# Substitutions in an antibody Fv modelled against a rhodanese-like protein

The target was a rhodanese-like domain-containing protein from Ruminococcus, possibly represented by just one domain.

Target sequence: MSELEMISAKMLDAYRKRNDTLLIDLRSAEEYFRYHIPGARHIDYEDTEALFGLPKNKEIILYCERGASSMARAKEMAKSGYNVKSMIGGIHAYRADASH

Starting Fv: VH: EVQLVQSGAEVKKPGESLRISCKGSGYKFKKNIITWVRQMPGKGLEWMGRIHVDFSLINYSPSFQGHVTISADKSISTAYLQWSSLKASDTAMYYCARVTEFPHYGLLYWGQGTLVTVSS VL: DIQMTQSPSSLSASVGDRVTITCRASQSIYYFLNWYQQKPGKAPKLLIYASSNLQSGVPSRFSGSGSGTDFTLTISSLQPEDFATYYCQQDLDLNLLTFGQGTKVEIK

Computed backbone of the complex, before any changes:
Amino acid sequence: MSELEMISAKMLDAYRKRNDTLLIDLRSAEEYFRYHIPGARHIDYEDTEALFGLPKNKEIILYCERGASSMARAKEMAKSGYNVKSMIGGIHAYRADASH
Amino acid sequence: EVQLVQSGAEVKKPGESLRISCKGSGYKFKKNIITWVRQMPGKGLEWMGRIHVDFSLINYSPSFQGHVTISADKSISTAYLQWSSLKASDTAMYYCARVTEFPHYGLLYWGQGTLVTVSS
Amino acid sequence: DIQMTQSPSSLSASVGDRVTITCRASQSIYYFLNWYQQKPGKAPKLLIYASSNLQSGVPSRFSGSGSGTDFTLTISSLQPEDFATYYCQQDLDLNLLTFGQGTKVEIK
């Protein structure tokens, strides 16, 4: 039985160094293009076709503003066999981290 | 059959205004992002900025901020690059380009280029 | 602001040679590095995306490698149609892209 995996904003840099890792921003397109975590790419939270079209052989890290919607999507995707993690506290926690 | 067709070559004098265009067709991509690239004679490629056409969300390279205006009209799938007052140093080839499919945003589709010559 | 520096600025090579071009970023860009080929009077052509992925329709003699700050484009056996200028370009942050200065590959 698969479990949802969570990571902290502090751990993100280690995960995103690997070229088999996709960092996905689930916020709106407007929010993403105003500012996003370096290396993040955008899929709107409501675009489930795009999310479930991602490769299953890649590690997927989802984030949103504060973590709730990325956790919900990560749970759904994990049940469908994706290698997915949700970042605790979203971009808000990322920006609050002094090293970012 | 994604195509980006740019407006024709321009010969201008310093101080004149100019708007060049990049019309897109044949694409079904979810991300409608157009990038502008300058290439001065004999020089390399320089990223000028980009626009998300659907939301008119624009980012400029620091080197071009305040010097050019990027805009779009999504009803005719056209992006624009505009100068209010041209300088001789604006003489260059200008390309528009479009990103690949998500998640890797390499510039796959390029217009043919617009040569702008600014001389007295 | 992320600076991209290519080496060499130019090189001369013969058909059949193995050619290596390097690109260095001023800070880590992880794997977010693309390679382009440009021939005189033509728009650039995407060869490699995300450091090592060959774009569809690009001959397999082209390959890319690297991560972090150091990247390499390799042409395993140079062909007549490969004499061109090559550019690296980072897209770590889609709001601020930068190109390397280019590497011209000329006939020896």
């Amino acid at each position: 039985m698969s479990e949802l995996e969570m990571i902290s904003a502090k751990m993100l840099d280690a995960y995103r160094k690997r070229n088999d890792t996709l960092l996905i921003d689930l916020r709106s397109a407007e929010e993403y293009f105003r500012y996003h975590i370096p290396g993040a790419r955008h899929i709107d939270y409501e675009d489930t076709e795009a999310l479930f079209g991602l490769p299953k052989n890649k590690e997927i890290i989802l984030y949103c503003e504060r973590g709730a919607s990325s956790m919900a999507r990560a749970k759904e995707m994990a049940k469908s066999g994706y290698n997915v993690k949700s970042m605790i506290g979203g971009i808000h926690a990322y920006r609050a981290d002094a090293s970012h | 059959e994604v195509q980006l067709v740019q407006s024709g070559a321009e010969v201008k004098k310093p101080g004149e205004s100019l708007r060049i265009s990049c019309k897109g067709s044949g694409y079904k991509f979810k991300k409608n992002i157009i990038t502008w690239v300058r290439q001065m004679p004999g020089k390399g490629l320089e990223w000028m900025g980009r626009i998300h056409v659907d939301f008119s969300l624009i980012n400029y390279s620091p080197s071009f901020q305040g010097h050019v205006t990027i805009s779009a009209d999504k009803s005719i799938s056209t992006a624009y690059l505009q100068w209010s007052s041209l300088k001789a140093s604006d003489t260059a080839m200008y390309y528009c380009a479009r990103v690949t499919e998500f998640p890797h945003y390499g510039l796959l589709y390029w217009g043919q280029g617009t040569l702008v010559t600014v001389s007295s | 602001d992320i600076q991209m520096t290519q080496s060499p600025s130019s090189l001369s090579a013969s058909v059949g040679d193995r050619v290596t071009i390097t690109c260095r970023a001023s800070q880590s860009i992880y794997y977010f590095l693309n390679w382009y080929q440009q021939k005189p009077g033509k728009a650039p052509k995407l060869l490699i995306y995300a450091s090592s992925n060959l774009q569809s329709g690009v001959p397999s003699r082209f390959s890319g490698s690297g991560s972090g700050t150091d990247f390499t484009l390799t042409i395993s056996s140079l062909q007549p149609e490969d004499f061109a200028t090559y550019y690296c370009q980072q897209d770590l942050d889609l709001n601020l892209l930068t190109f390397g200065q280019g590497t011209k590959v000329e006939i020896k």

The target site included a basic stretch around R16 and K17, a helix bearing F33, a loop through H36 and R41, and hydrophobic side chains such as L22, I24 and L54. Numbering runs sequentially along each chain. Every structure and binding outcome here was computed, not measured. Each step modified the best design so far, called the incumbent.

## Step 1: light-chain L92Y/N95G

L92 lay against target P38 and shared a backbone hydrogen bond with G39, while N95 bonded to the target's F33 backbone. One would expect this variant to bind far more weakly than the starting design. Y92 preserved its predecessor's contacts, but G95 made no stable ones. Glycine may have loosened the loop, although tyrosine's bulk could also have mattered.

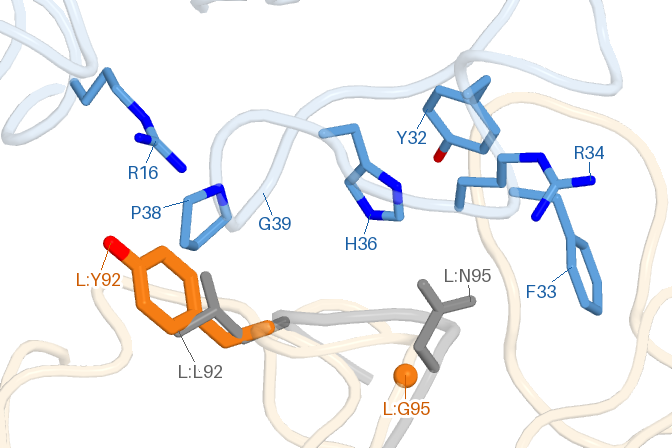
Light-chain L92Y/N95G near target F33, P38 and G39, with old side chains gray, new ones orange and target residues blue. Dashes in these pictures mark polar contacts in a single prediction; some don't hold up in repeat predictions, and the text doesn't count them.

## Step 2: heavy-chain F102P and light-chain F32H

F102 contacted target I24, I43 and L54; F32 contacted target G39 and R41. Predicted affinity was higher, and the pair entered the incumbent. P102 met target I24, R41 and I43, while H32 retained G39. Heavy-chain P103 and Y105 gained target P55 and L22, respectively. Proline may have shaped the loop to this hydrophobic patch, but neither substitution was tested alone.

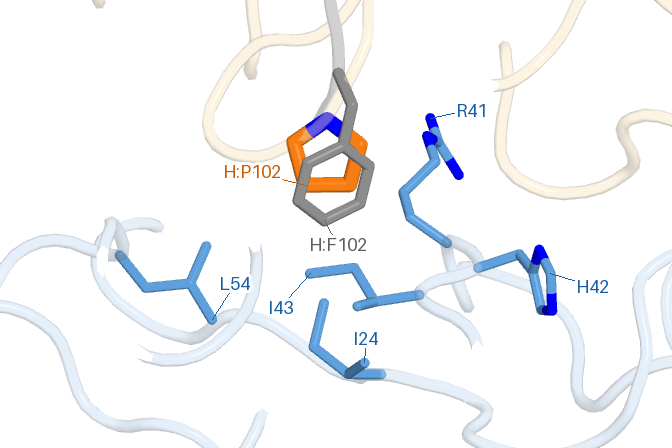
Heavy-chain F102P near target I24, R41, I43 and L54.

## Step 3: light-chain Y30R

Y30 hydrogen-bonded to target D13 and rested against R16. The substitution yielded a binder predicted to grip far less firmly than the incumbent. No reliable binding arrangement emerged. Arginine plausibly suffered from losing the phenolic ring and bringing positive charge near target R16 and K17.

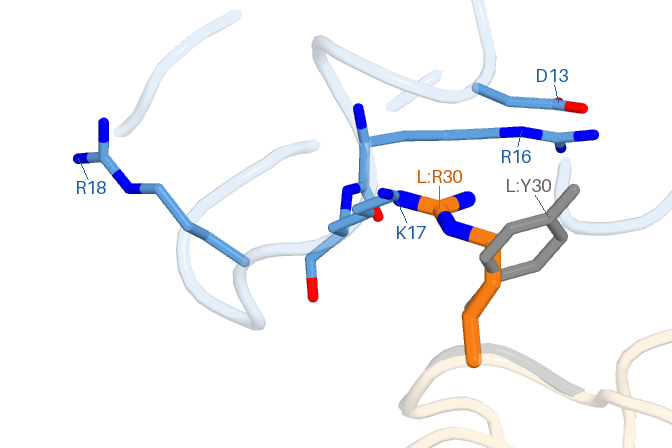
Light-chain Y30R, overlaid on the earlier pose, near target D13, R16 and K17.

## Step 4: light-chain S52R/N95Y

S52 hydrogen-bonded to target N19, and N95 only grazed target F33, R34 and H36. The pair greatly weakened the modelled interaction. R52 lay against N19, and Y95 bonded extensively to the target backbone from Y32 to H36. However, heavy-chain P102 lost target I24, suggesting that local gains disturbed the wider fit.

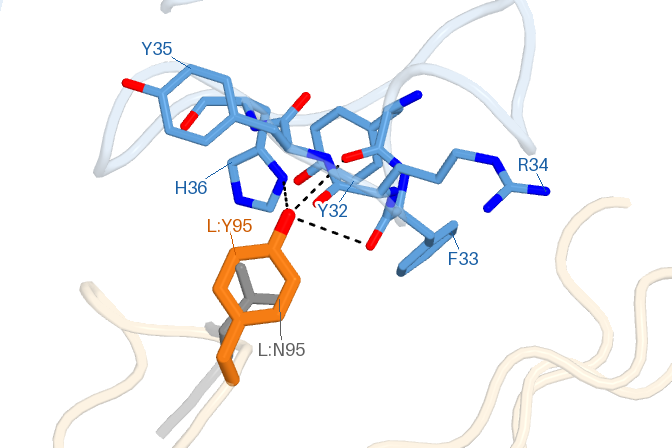
Light-chain N95Y beside target Y32 through H36.

## Step 5: light-chain Y30V/L92V

Y30 engaged target D13 and R16, and L92 engaged target P38 and G39. One would expect weaker binding than the incumbent's. The binder shifted, with V92 keeping its partners and V30 touching only target K17. Valine's shorter reach and missing hydroxyl at position 30 may have contributed.

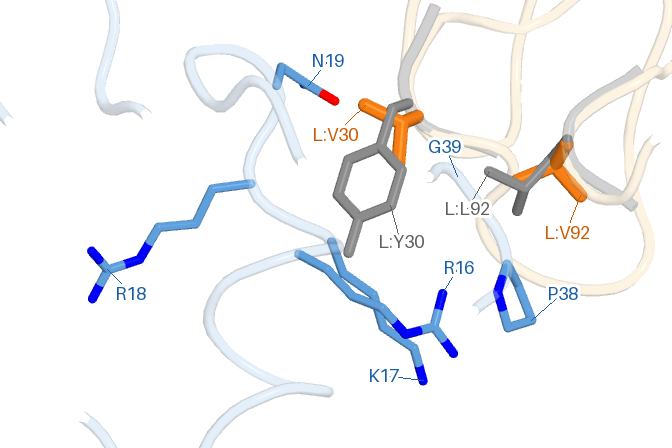
Light-chain Y30V/L92V near target R16, K17 and P38, with the old binder overlaid on the new pose.

## Step 6: light-chain Y30W/D91S

Y30 bonded to target D13, while D91 formed a salt bridge with target R41. Predicted affinity was far lower. W30 contacted target R16, K17 and P38 but missed D13, and S91 held R41 through hydrogen bonds alone. Losing either the hydroxyl or the charge pair could have been costly.

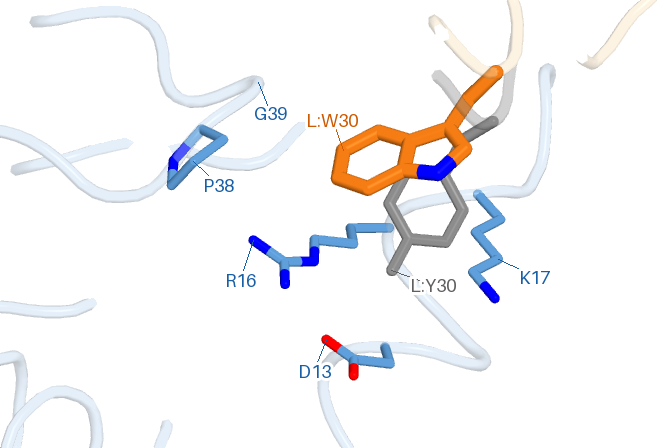
Light-chain Y30W near target D13, R16, K17 and P38.

## Step 7: heavy-chain L57W

L57 rested on target E30 and F33. Tryptophan yielded a binder predicted to hold less firmly. W57 added target A29, but heavy-chain F55 lost that contact, and heavy-chain K30 lost its salt bridge to target E49. The large ring probably crowded its neighbours.

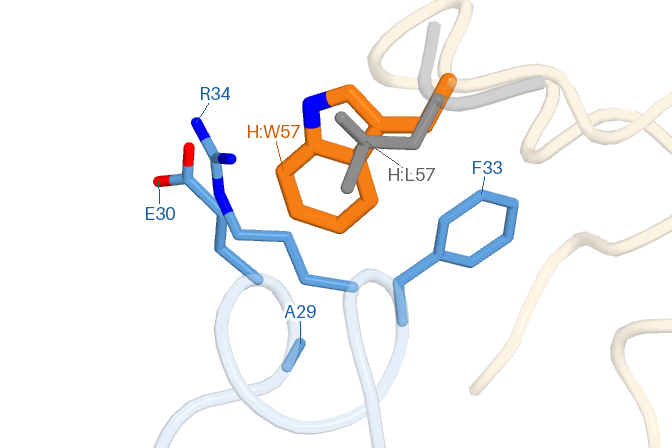
Heavy-chain L57W near target A29, E30 and F33.

## Step 8: heavy-chain I33Q/P103G

I33 touched target F33, and P103 covered target L22, L54 and P55. Together, the substitutions weakened the predicted interaction. Q33 still reached F33, but G103 merely brushed the patch. Reduced nonpolar surface and greater loop flexibility were plausible causes.

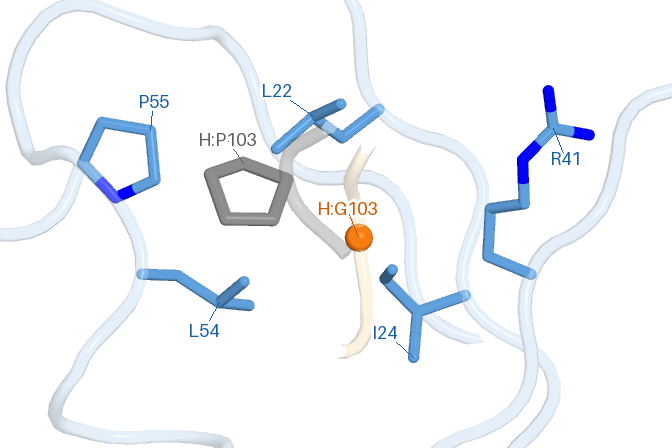
Heavy-chain P103G near target L22, L54 and P55.

## Step 9: heavy-chain Y105I and light-chain Y31G

Y105 contacted target L22 and R41. Y31 lay along target R16, R18 and N19 and bonded to the T21 backbone. One would expect much weaker binding from this variant. I105 retained only R41, and G31 had no lasting partner, so either missing ring might explain the decline.

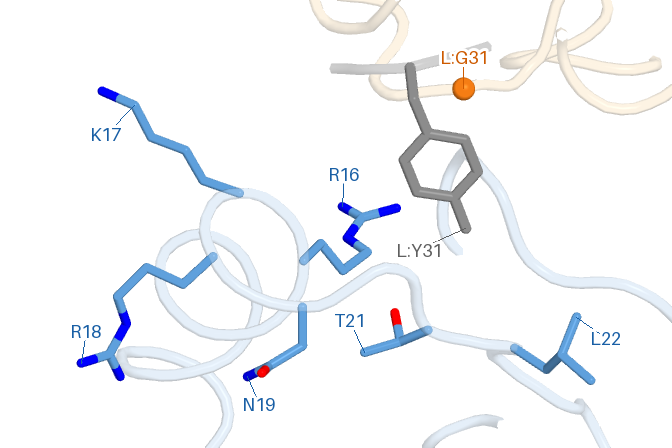
Light-chain Y31G near target R16, R18, N19 and T21.

## Step 10: heavy-chain H52I and light-chain Y30N

H52 rested against target F33, and Y30 bridged target D13 and R16. Computed affinity fell far below the incumbent's. The variant could not be placed confidently, leaving no contacts to interpret, though the result was consistent with a preference for tyrosine at light-chain position 30.

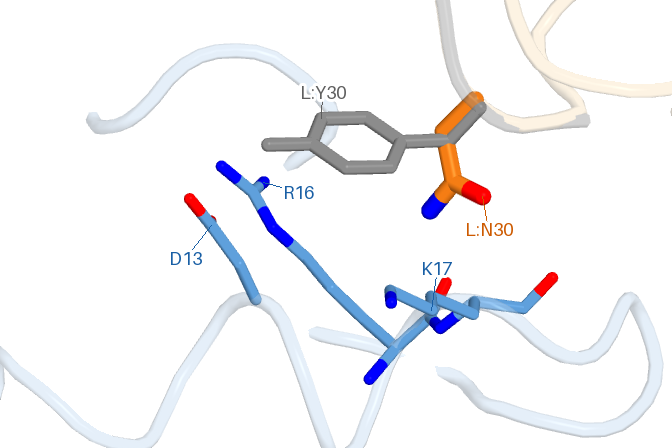
Light-chain Y30N, overlaid on the earlier pose, near target D13, R16 and K17.

## Step 11: heavy-chain K30G and light-chain Y31E

K30 formed salt bridges with target D47 and E49, while Y31 engaged target R16, R18, N19 and T21. The resulting binder had a much looser predicted grip. It shifted, G30 made no stable contact, and E31 only skimmed T21. Despite the nearby arginines, negative charge apparently could not compensate for the lost ring and salt bridges.

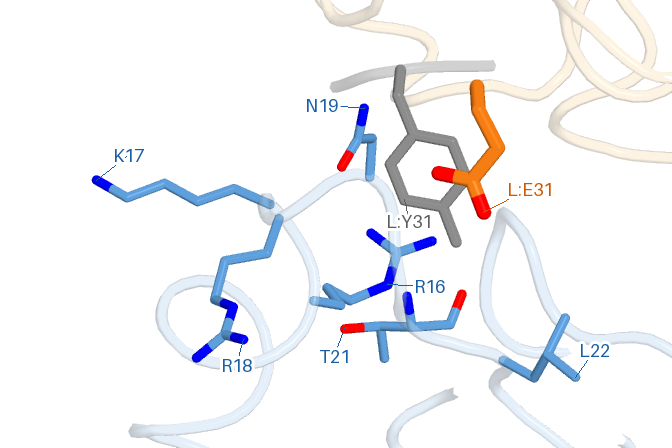
Light-chain Y31E near target R16, R18, N19 and T21.

## Step 12: heavy-chain F55L

F55 lay against target A29 and E30. Leucine strengthened the modelled interaction and joined the incumbent. L55 itself scarcely reached A29, but heavy-chain L57 gained that contact, heavy-chain N59 bonded to the target's F33 backbone, and light-chain D93 bonded to target H36. The smaller side chain may have let its neighbours settle.

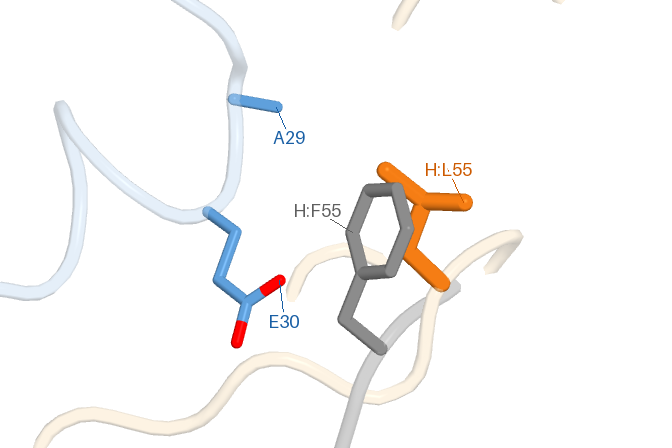
Heavy-chain F55L near target A29 and E30.

## Step 13: heavy-chain N32L/T100G

Neither original residue consistently touched the target. One would expect the variant to bind far more weakly. The replacements made no stable contact either, but heavy-chain P102 lost target I24 and light-chain A50 lost its bond to target N19. One or both original residues may have supported the binding loops.

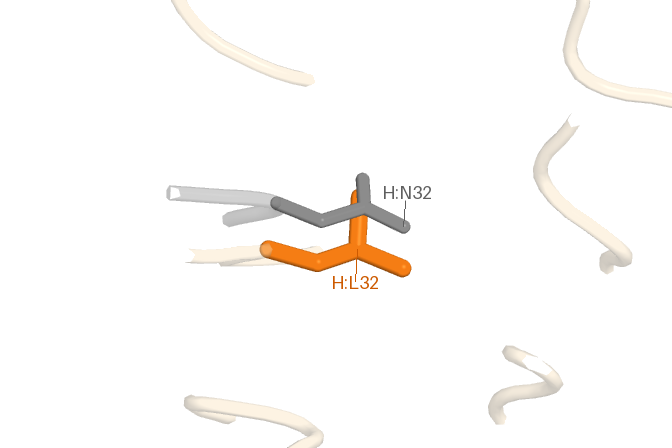
Heavy-chain N32L, with no target residue close enough to be drawn.

## Step 14: heavy-chain G106E

G106 had no regular target partner. Predicted affinity was lower with glutamate. E106 also lacked a partner, while contacts elsewhere were both gained and lost. These did not explain the result, though the loop may have needed glycine's backbone freedom.

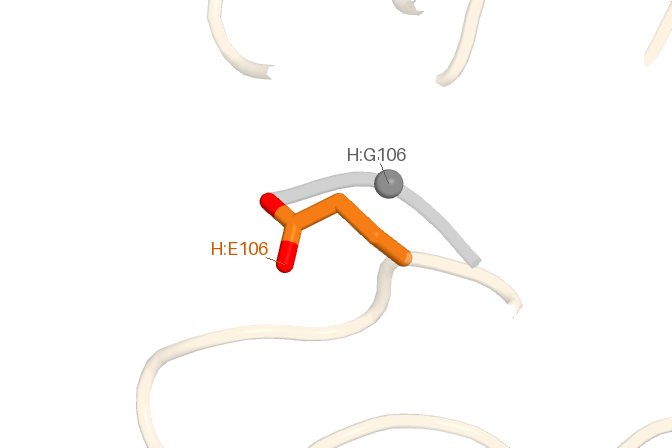
Heavy-chain G106E, with no target residue close enough to be drawn.

## Step 15: light-chain S52L/D93S

S52 hydrogen-bonded to target N19, and D93 to target H36. The pair yielded a binder predicted to grip more firmly, which became the incumbent. L52 rested on N19, S93 both bonded to and pressed against H36, and light-chain L92 gained a backbone bond to target R41. A closer fit may have outweighed heavy-chain K30's lost salt bridge to target D47, though neither substitution could be credited separately.

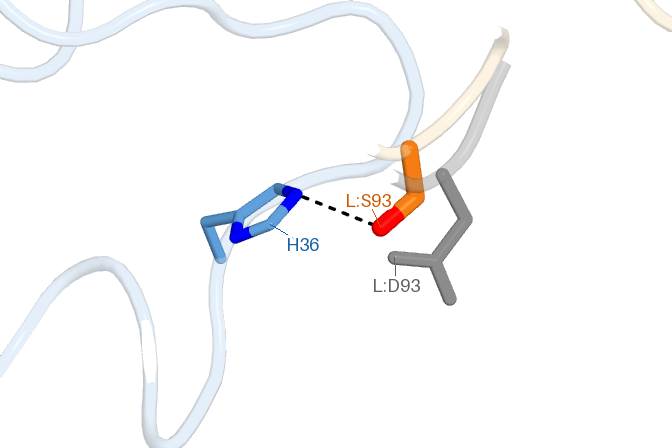
Light-chain D93S beside target H36.

## Step 16: heavy-chain N59S and light-chain Y31N

N59 grazed target F33, while Y31 contacted target R18 and N19 and bonded to the T21 backbone. These substitutions weakened the predicted interaction. S59 had no stable partner, and N31 only brushed N19. Losing tyrosine's reach seemed the likelier cause, though it was not isolated.

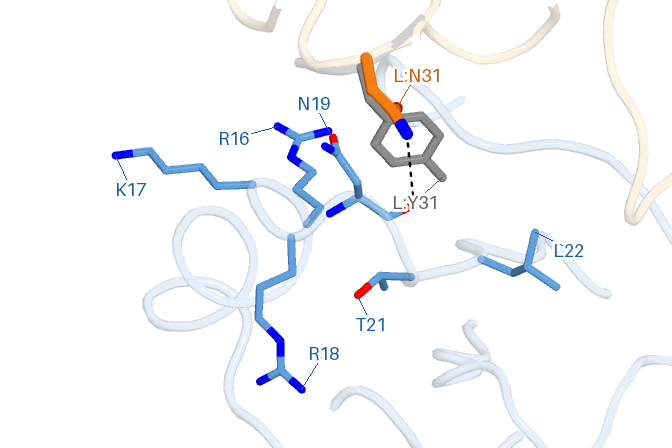
Light-chain Y31N near target R18, N19 and T21.

## The resulting design

The best design carried heavy-chain F55L/F102P and light-chain F32H/S52L/D93S. Its interface was confidently modelled, and its predicted binding far exceeded the starting design's.

Final Fv: VH: EVQLVQSGAEVKKPGESLRISCKGSGYKFKKNIITWVRQMPGKGLEWMGRIHVDLSLINYSPSFQGHVTISADKSISTAYLQWSSLKASDTAMYYCARVTEPPHYGLLYWGQGTLVTVSS VL: DIQMTQSPSSLSASVGDRVTITCRASQSIYYHLNWYQQKPGKAPKLLIYASLNLQSGVPSRFSGSGSGTDFTLTISSLQPEDFATYYCQQDLSLNLLTFGQGTKVEIK

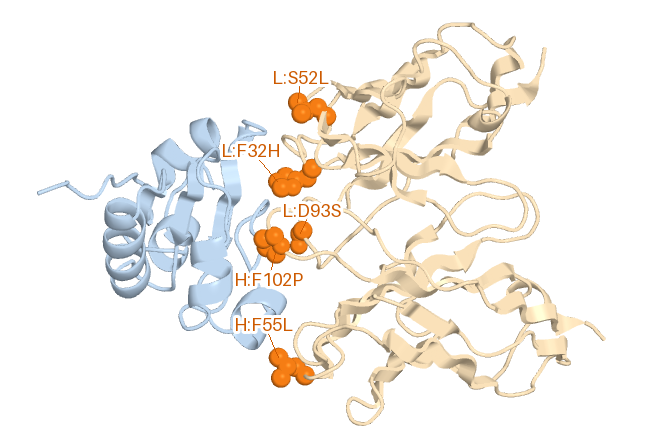
The whole final complex, with the target pale blue, the binder pale orange and side chains differing from the start as orange spheres.

## What the target wanted from a binder

The predictions favored tyrosines at light-chain positions 30 and 31, whose rings and hydrogen bonds suited the target stretch from R16 to T21. Around target R41, they favored acidic light-chain D91, backbone bonding from light-chain L92, and small, polar light-chain S93 beside target H36. Heavy-chain P102, P103 and Y105 supplied rings for the target's hydrophobic patch, while heavy-chain I33, R50 and H52 and light-chain N95 surrounded target F33. Many of these preferences rested on paired substitutions.

Near target A29 and E30, the predictions favored leucine over aromatic bulk at heavy-chain positions 55 and 57. They argued against removing the interface tyrosines, and against treating heavy-chain N32, T100 and G106 as freely replaceable merely because they lacked target contacts.